# Designing a minibinder against a HemN C-terminal domain

The target is a HemN C-terminal domain-containing protein from Candidatus Saccharibacteria bacterium.

Target sequence: MADKEVLTREQEMIEAIYLGLRMTPGIDLIWFQQKFGINFIETYKDVITDLEKRNYIITDASRTALTRQGRAFLDGITSMLVVQDFSEAQWKR

Starting binder sequence: SSAKEELQELLDGPPPPHKAAKLFIYAVYMEVADKVGMSKKQRRELYNMLEKEIKKSIKKGEPIDLRKNLQIIHDFVKKVKANQ

A model of the two together, with the target as the first chain:
């Protein structure tokens, strides 16, 4: 298995996750496992735990979806990068 | 709290694992590309720039630099707008 094939498959997964999160029903977890052969919740366990703690996503047995707050955060960051000046110096450590 | 405050908290906190950072950066990339109306060629160009930077961090075993990748997206937006 070439490294390019692994990266391409990961790219497909990330796009599917993003597109699913944009849809009202969210990511269909059964479909995701059938498509990629990977348990979404187990693979992204730490990510899901953090995002749920922040109330950016909700997850149940069948789906993971963006909350209203998660959508607002993503939209806000998008606006900052498109409309405003953004520089590393503005984001102090 | 505002998106600016929430982003600052993310950037100041412990570096996220590679999967979390990649998902965040690519989600923002796709939103920005849609909002700006980037062509297929522009989207591919920006994606390649982000992938190169992310791969560099992964190969070094270092955290993915969220600030730098967000800066790459912003600088590309400025380039796209300058050519419209």
């Amino acid at each position: 298995m070439a490294d390019k094939e692994v990266l391409t498959r990961e790219q497909e997964m990330i796009e599917a996750i993003y597109l699913g999160l944009r849809m009202t029903p969210g990511i269909d977890l059964i479909w995701f496992q059938q498509k990629f052969g990977i348990n979404f919740i187990e693979t992204y366990k730490d990510v899901i735990t953090d995002l749920e703690k922040r109330n950016y996503i909700i997850t149940d047995a069948s789906r993971t979806a963006l909350t209203r707050q998660g959508r607002a955060f993503l939209d806000g960051i998008t606006s900052m990068l498109v409309v405003q000046d953004f520089s590393e110096a503005q984001w102090k450590r | 709290s505002s998106a600016k405050e929430e982003l600052q908290e993310l950037l100041d906190g412990p570096p996220p694992p590679h999967k979390a950072a990649k998902l965040f950066i690519y989600a923002v990339y796709m939103e920005v590309a849609d909002k700006v109306g980037m062509s297929k060629k522009q989207r591919r160009e920006l994606y390649n720039m982000l992938e190169k930077e992310i791969k560099k961090s992964i190969k070094k075993g270092e955290p993915i630099d969220l600030r730098k990748n967000l800066q790459i997206i912003h600088d590309f937006v400025k380039k796209v707008k300058a050519n419209q």

All structures and binding changes here are computed predictions, not observations.

## Helices 2 and 4 along the target surface

The first candidate edits the binder with M30F/V32Y/K55S/V77I, and predicted binding is greatly weakened relative to the starting design, our incumbent. On helix 2, Phe30 adds contact with target Ile14, and Tyr32 hydrogen-bonds to the target backbone at Thr78, Leu81 and Val82. However, Ser55 leaves target Leu7, Ile77 holds no steady contact, and binder Lys35 and Val36 lose target Val82. The larger ring at position 32 may displace these neighbours, but no edit is isolated.

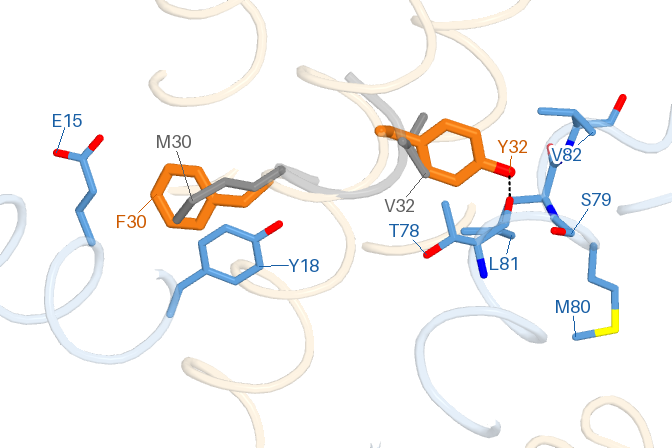
V32Y and M30F near target Glu15, Tyr18, Thr78, Leu81 and Val82, with old side chains gray, new ones orange and target residues blue. Each close-up shows one of several predicted models, with close polar atoms joined by dashes; only those that persist from model to model count as bonds in the text.

After H74R, on helix 4, predicted affinity is essentially unchanged. Binder His74 hydrogen-bonds to the backbone of target Leu81 and Phe86 and lies against both, as well as Asp85. Arginine keeps only the Leu81 packing, so the contacts do not explain the tolerance. His74 stays.

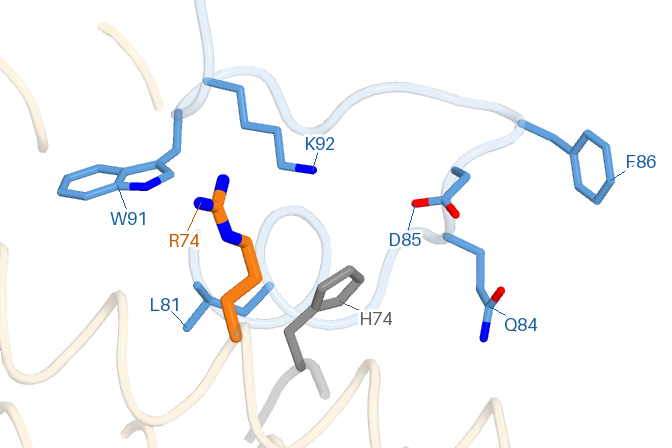
H74R beside target Leu81, Asp85 and Phe86.

There is reason to expect that A3G/E6W/E31N/Y47F makes binding weaker. Gly3 loses target Gly76, while Trp6 and Phe47 keep their packing but lose hydrogen bonds to target Tyr56 and Gln11, respectively. Asn31 hydrogen-bonds to target Tyr18, Asp75 and Thr78, but a neutral amide cannot keep the glutamate's salt bridges to target Arg22 and Arg71. Any of these losses could contribute.

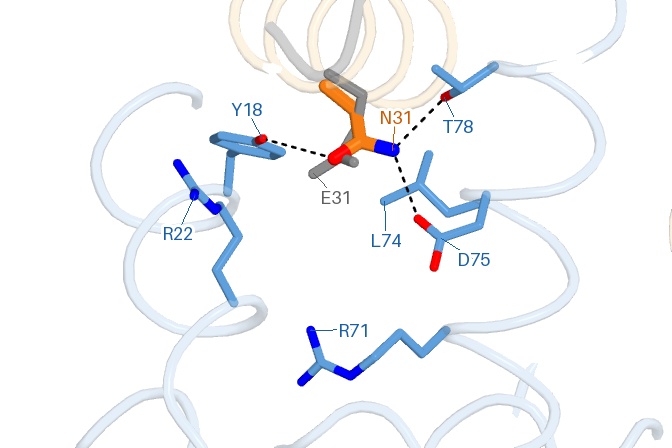
E31N among target Tyr18, Arg22, Arg71, Asp75 and Thr78.

With L7D/L10Q/M30Q/V77D, predicted binding falls far below the incumbent's, and the binder cannot be placed reliably. In the incumbent, Leu7 rests on target Trp91 and Met30 on target Glu15 and Tyr18, while Leu10 and Val77 only graze the target. Making all these hydrophobic side chains polar or charged might disturb the binder's own fold as well as the interface.

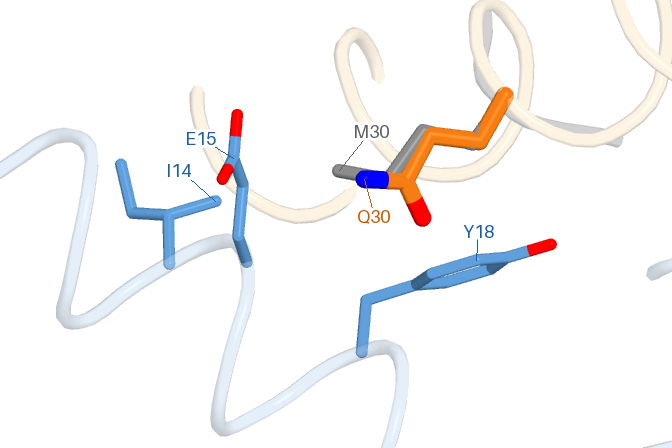
M30Q near target Ile14, Glu15 and Tyr18, with the candidate superimposed on the incumbent's pose.

## The target's N-terminal region and the surface around Phe73

After Y47R, on helix 3, predicted affinity improves. Binder Tyr47 touches and hydrogen-bonds to target Gln11, whereas arginine forms a salt bridge with target Glu5 and lies against target Leu7. A long, positive side chain plausibly suits this spot by serving both an acidic and a hydrophobic neighbour. This candidate becomes the incumbent.

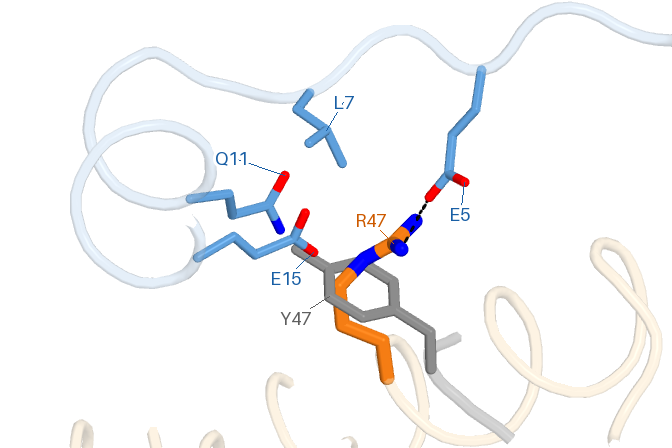
Y47R near target Glu5, Leu7 and Gln11.

We can expect A3L to make binding neither stronger nor weaker. On helix 1, leucine keeps alanine's contact with target Gly76 and also reaches target Phe73. There seems to be room for bulk here but little reward, and Ala3 stays.

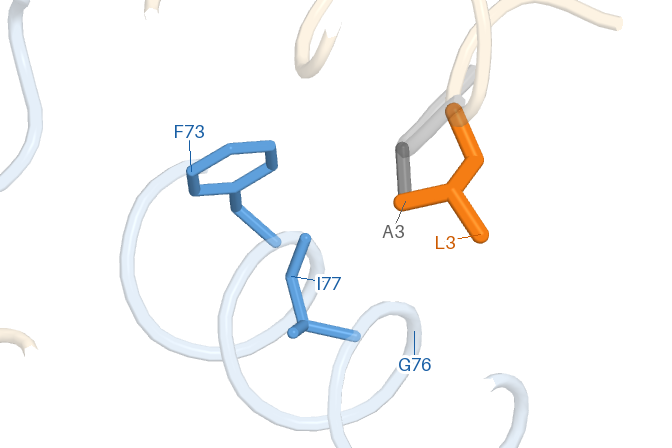
A3L beside target Phe73 and Gly76.

For Q8E/E31G/L70F/V77I, the prediction is much weaker binding than the incumbent's. Gly31 gives up glutamate's salt bridges, its hydrogen bond to target Tyr18 and most of its packing; glycine also tends to destabilize helices. Glu8 only brushes target Trp91, and Phe70 loses target Phe86 and most contact with Leu81. Ile77 sits closer against target Leu81 and Val82, apparently without compensating. Position 31 is a reasonable suspect, though untested alone.

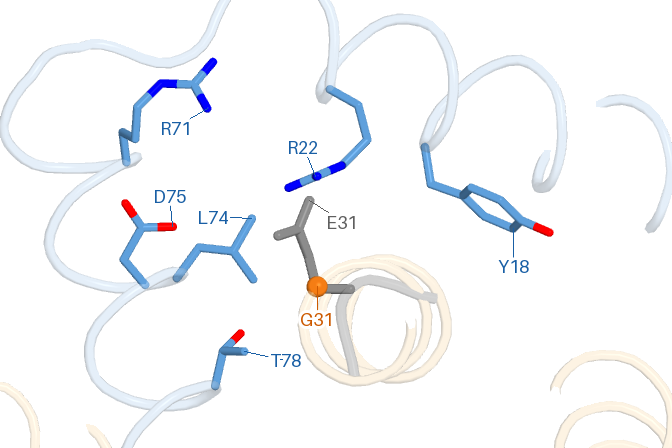
E31G among target Tyr18, Arg22, Arg71, Leu74 and Thr78.

After K4Y/L7W/M30K/R47G, computed affinity is greatly reduced. Tyr4 shifts from target Trp91 to Met80, and Trp7 adds target Met80 to leucine's contacts. Lys30 gains a salt bridge with target Glu15 but loses target Leu19. Gly47 abandons target Glu5 and Leu7, removing the contacts that came with Y47R, which probably explains part of the drop.

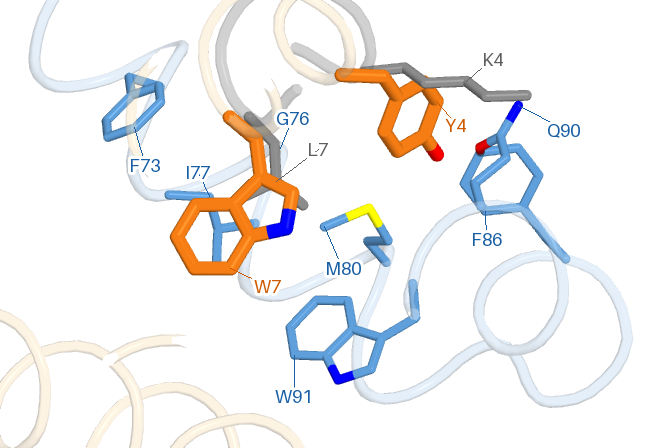
L7W and K4Y near target Phe73, Ile77, Met80 and Trp91.

R44K is expected to leave binding about the same. On helix 3, binder Arg44 touches target Glu5, while lysine finds no lasting partner. That contact appears dispensable, perhaps because binder Arg47 already pairs with this glutamate. Arg44 is retained.

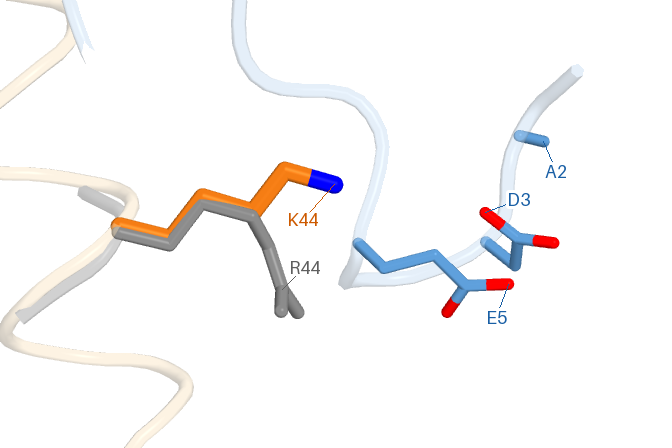
R44K near target Asp3 and Glu5.

## The Glu10 to Tyr18 helix and the target's tail

With A27L, predicted binding is about level with the incumbent's. On helix 2, alanine touches target Tyr18 and Leu74; leucine keeps Tyr18 and exchanges Leu74 for Leu21. Binder residues 30 and 34 gain hydrogen bonds to target Tyr18, but other contacts lapse. The exchange looks even, and the edit is not adopted.

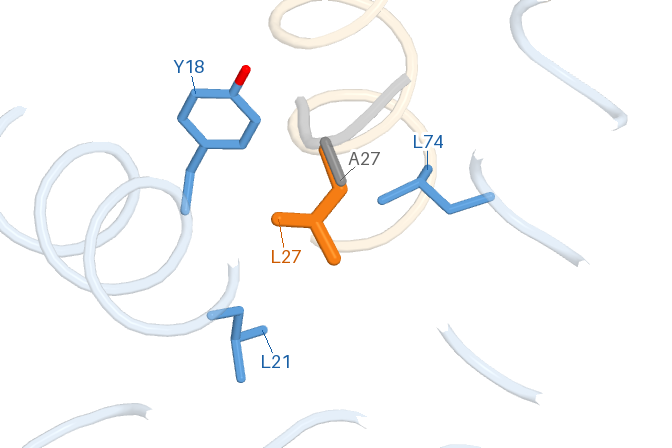
A27L among target Tyr18, Leu21 and Leu74.

After K22L, modelled affinity is reduced. Binder Lys22, on helix 2, rests on target Ile14 and forms a salt bridge with target Glu10. Leucine touches both but cannot pair with the carboxylate. Losing that charge pair is the likeliest cause, although binder Lys19 also loses a hydrogen bond to the backbone of target Thr43.

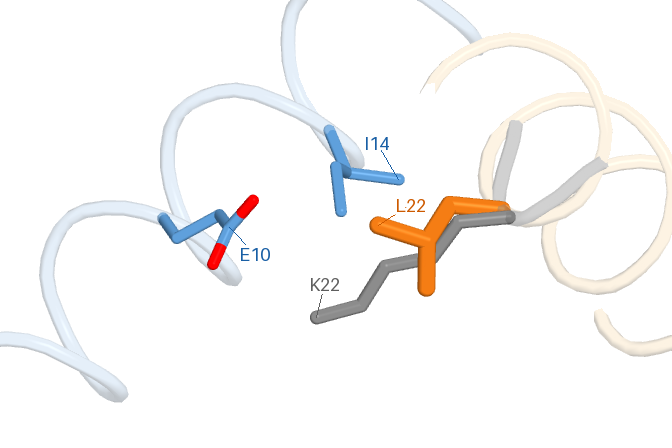
K22L beside target Glu10 and Ile14.

There is reason to expect that Q8E/L70F/H74K/K81F weakens binding. Glu8 leaves target Trp91, and Phe70 keeps target Leu81 but again loses Phe86. Lys74 lacks histidine's hydrogen bonds to the target backbone, and Phe81 trades a hydrogen bond to the backbone of target Val82 for contact with Gln84. Together, these edits appear to loosen the hold on the target's tail.

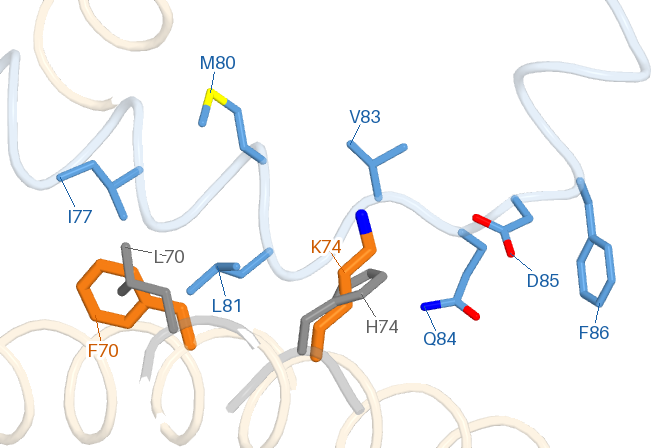
H74K and L70F near target Leu81, Asp85 and Phe86.

With K4E/Y26F/A27L/M30Y, predicted binding improves on the incumbent's. Glu4 touches target Met80 instead of Trp91, and Phe26 keeps target Ile14 while releasing Glu15. Leu27 meets target Tyr18 and Leu21, and Tyr30 lies on target Glu15 and Tyr18, giving up Leu19. Target Tyr18 now hydrogen-bonds to binder Asp34 instead of Glu31.

A better fit around that tyrosine is plausible, but A27L alone makes little difference, so the gain presumably needs at least one of the other edits. All are carried into the new incumbent.

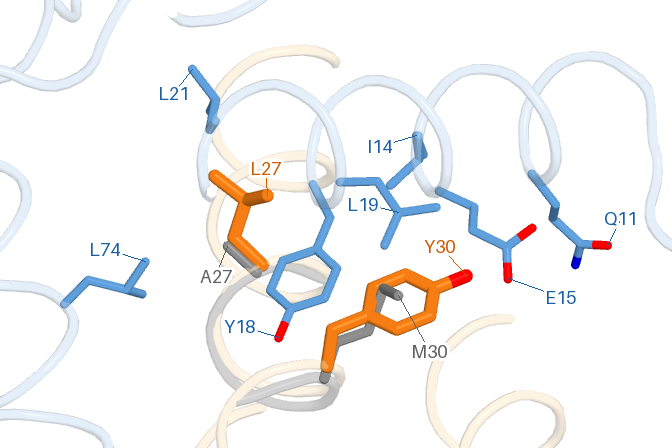
M30Y and A27L near target Glu15, Tyr18 and Leu21.

## The Phe73 to Phe86 stretch

After F24D, on helix 2, predicted affinity is reduced. Binder Phe24 covers target Phe73 and Ile77. Aspartate loses both and pairs with target Arg54, but also approaches the like-charged target Asp50. Binder Glu6 loses its hydrogen bond to target Tyr56. A negative charge seems poorly suited beside this hydrophobic patch, even with a salt bridge available.

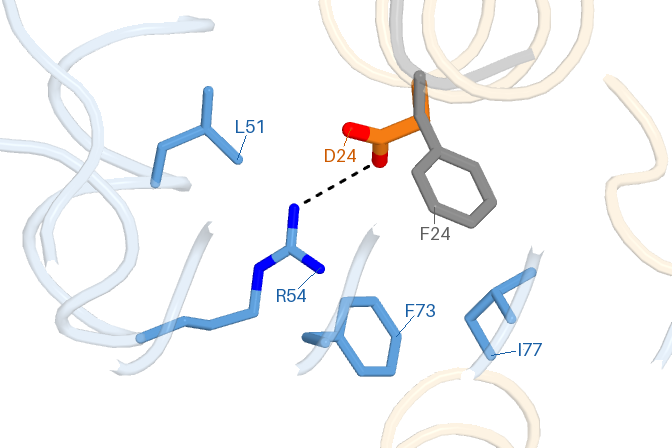
F24D near target Arg54, Phe73 and Ile77.

We can expect E4A/A20I/E31D/R67M to make binding neither stronger nor weaker. Ala4 retreats from target Met80, Ile20 keeps alanine's contact with target Val47, and Met67 settles against target Phe86 and Trp91, which arginine only skims. The shorter Asp31 loses the salt bridge to target Arg71 but hydrogen-bonds to target Tyr18 and Thr78. Gains and losses may cancel, and the incumbent stands.

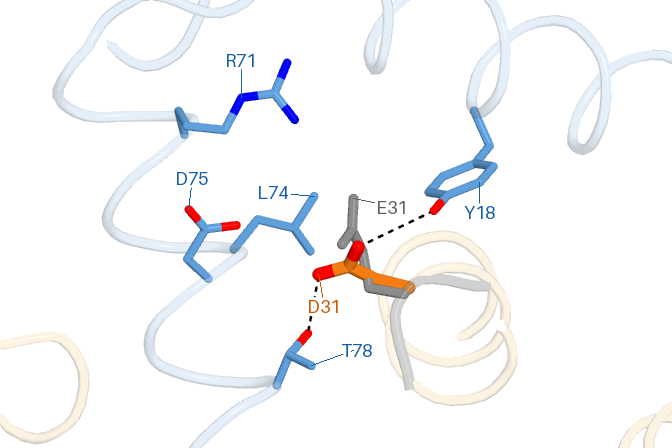
E31D among target Tyr18, Arg71, Asp75 and Thr78.

With P17S/F24L/A33S/H74R, predicted binding is essentially unchanged relative to the incumbent. Binder positions 17 and 33 have no stable target contact before or after. Arg74 keeps histidine's packing and its hydrogen bonds to the backbone of target Leu81 and Gln84, losing the one to Phe86. Leu24 loses target Phe73 and Ile77 at no evident net cost, suggesting that the F24D penalty owes more to the charge than to the missing ring. None of these edits is kept.

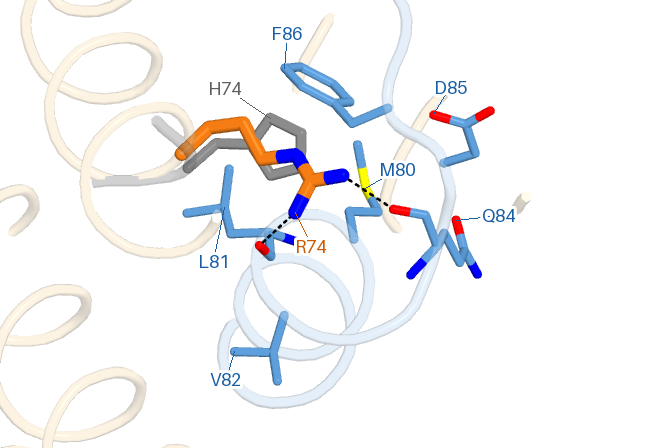
H74R beside target Leu81, Gln84 and Phe86.

## What this target wants from a binder

The best design overall carries K4E/Y26F/A27L/M30Y/Y47R. It has a confidently modelled interface and is predicted to bind more strongly than the starting design.

Final binder sequence: SSAEEELQELLDGPPPPHKAAKLFIFLVYYEVADKVGMSKKQRRELRNMLEKEIKKSIKKGEPIDLRKNLQIIHDFVKKVKANQ

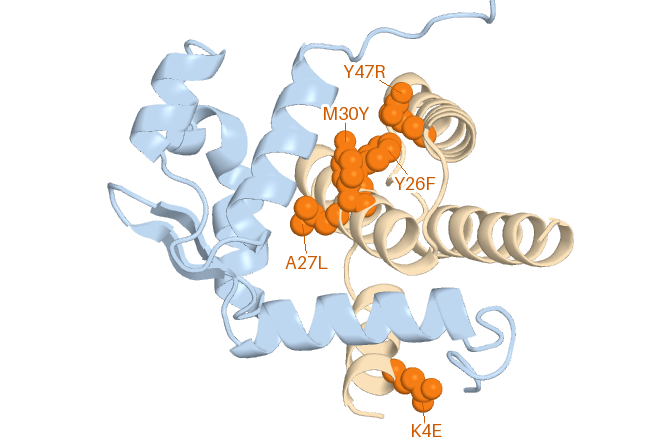
The final complex, with the target pale blue, the binder pale orange and side chains that differ from the start as orange spheres.

The predictions favor a largely hydrophobic helix 2, with binder Leu23, Phe26, Leu27 and Tyr30 along target Ile14 to Leu21, a nonpolar residue at position 24, and Val32 against target Thr78, Leu81 and Val82. They also favor positive side chains facing the target's N-terminal acids: binder Arg47 for Glu5 and Lys22 for Glu10. These two have the clearest support from single edits.

Support elsewhere is more tentative. Binder position 31 appears suited to an acid, glutamate or aspartate, near target Tyr18 and Thr78. Toward the target's tail, the favored designs keep Leu70 and use histidine at position 74, where arginine is also tolerated. Extra bulk at binder position 3 and lysine at 44 gain nothing.

The predictions argue against aspartate at binder position 24 and against removing the charge at 22. Glycine at 31 or 47, tyrosine at 32, phenylalanine at 70 and wholesale polar replacement of hydrophobic residues also warrant caution, although each appears only within combined edits.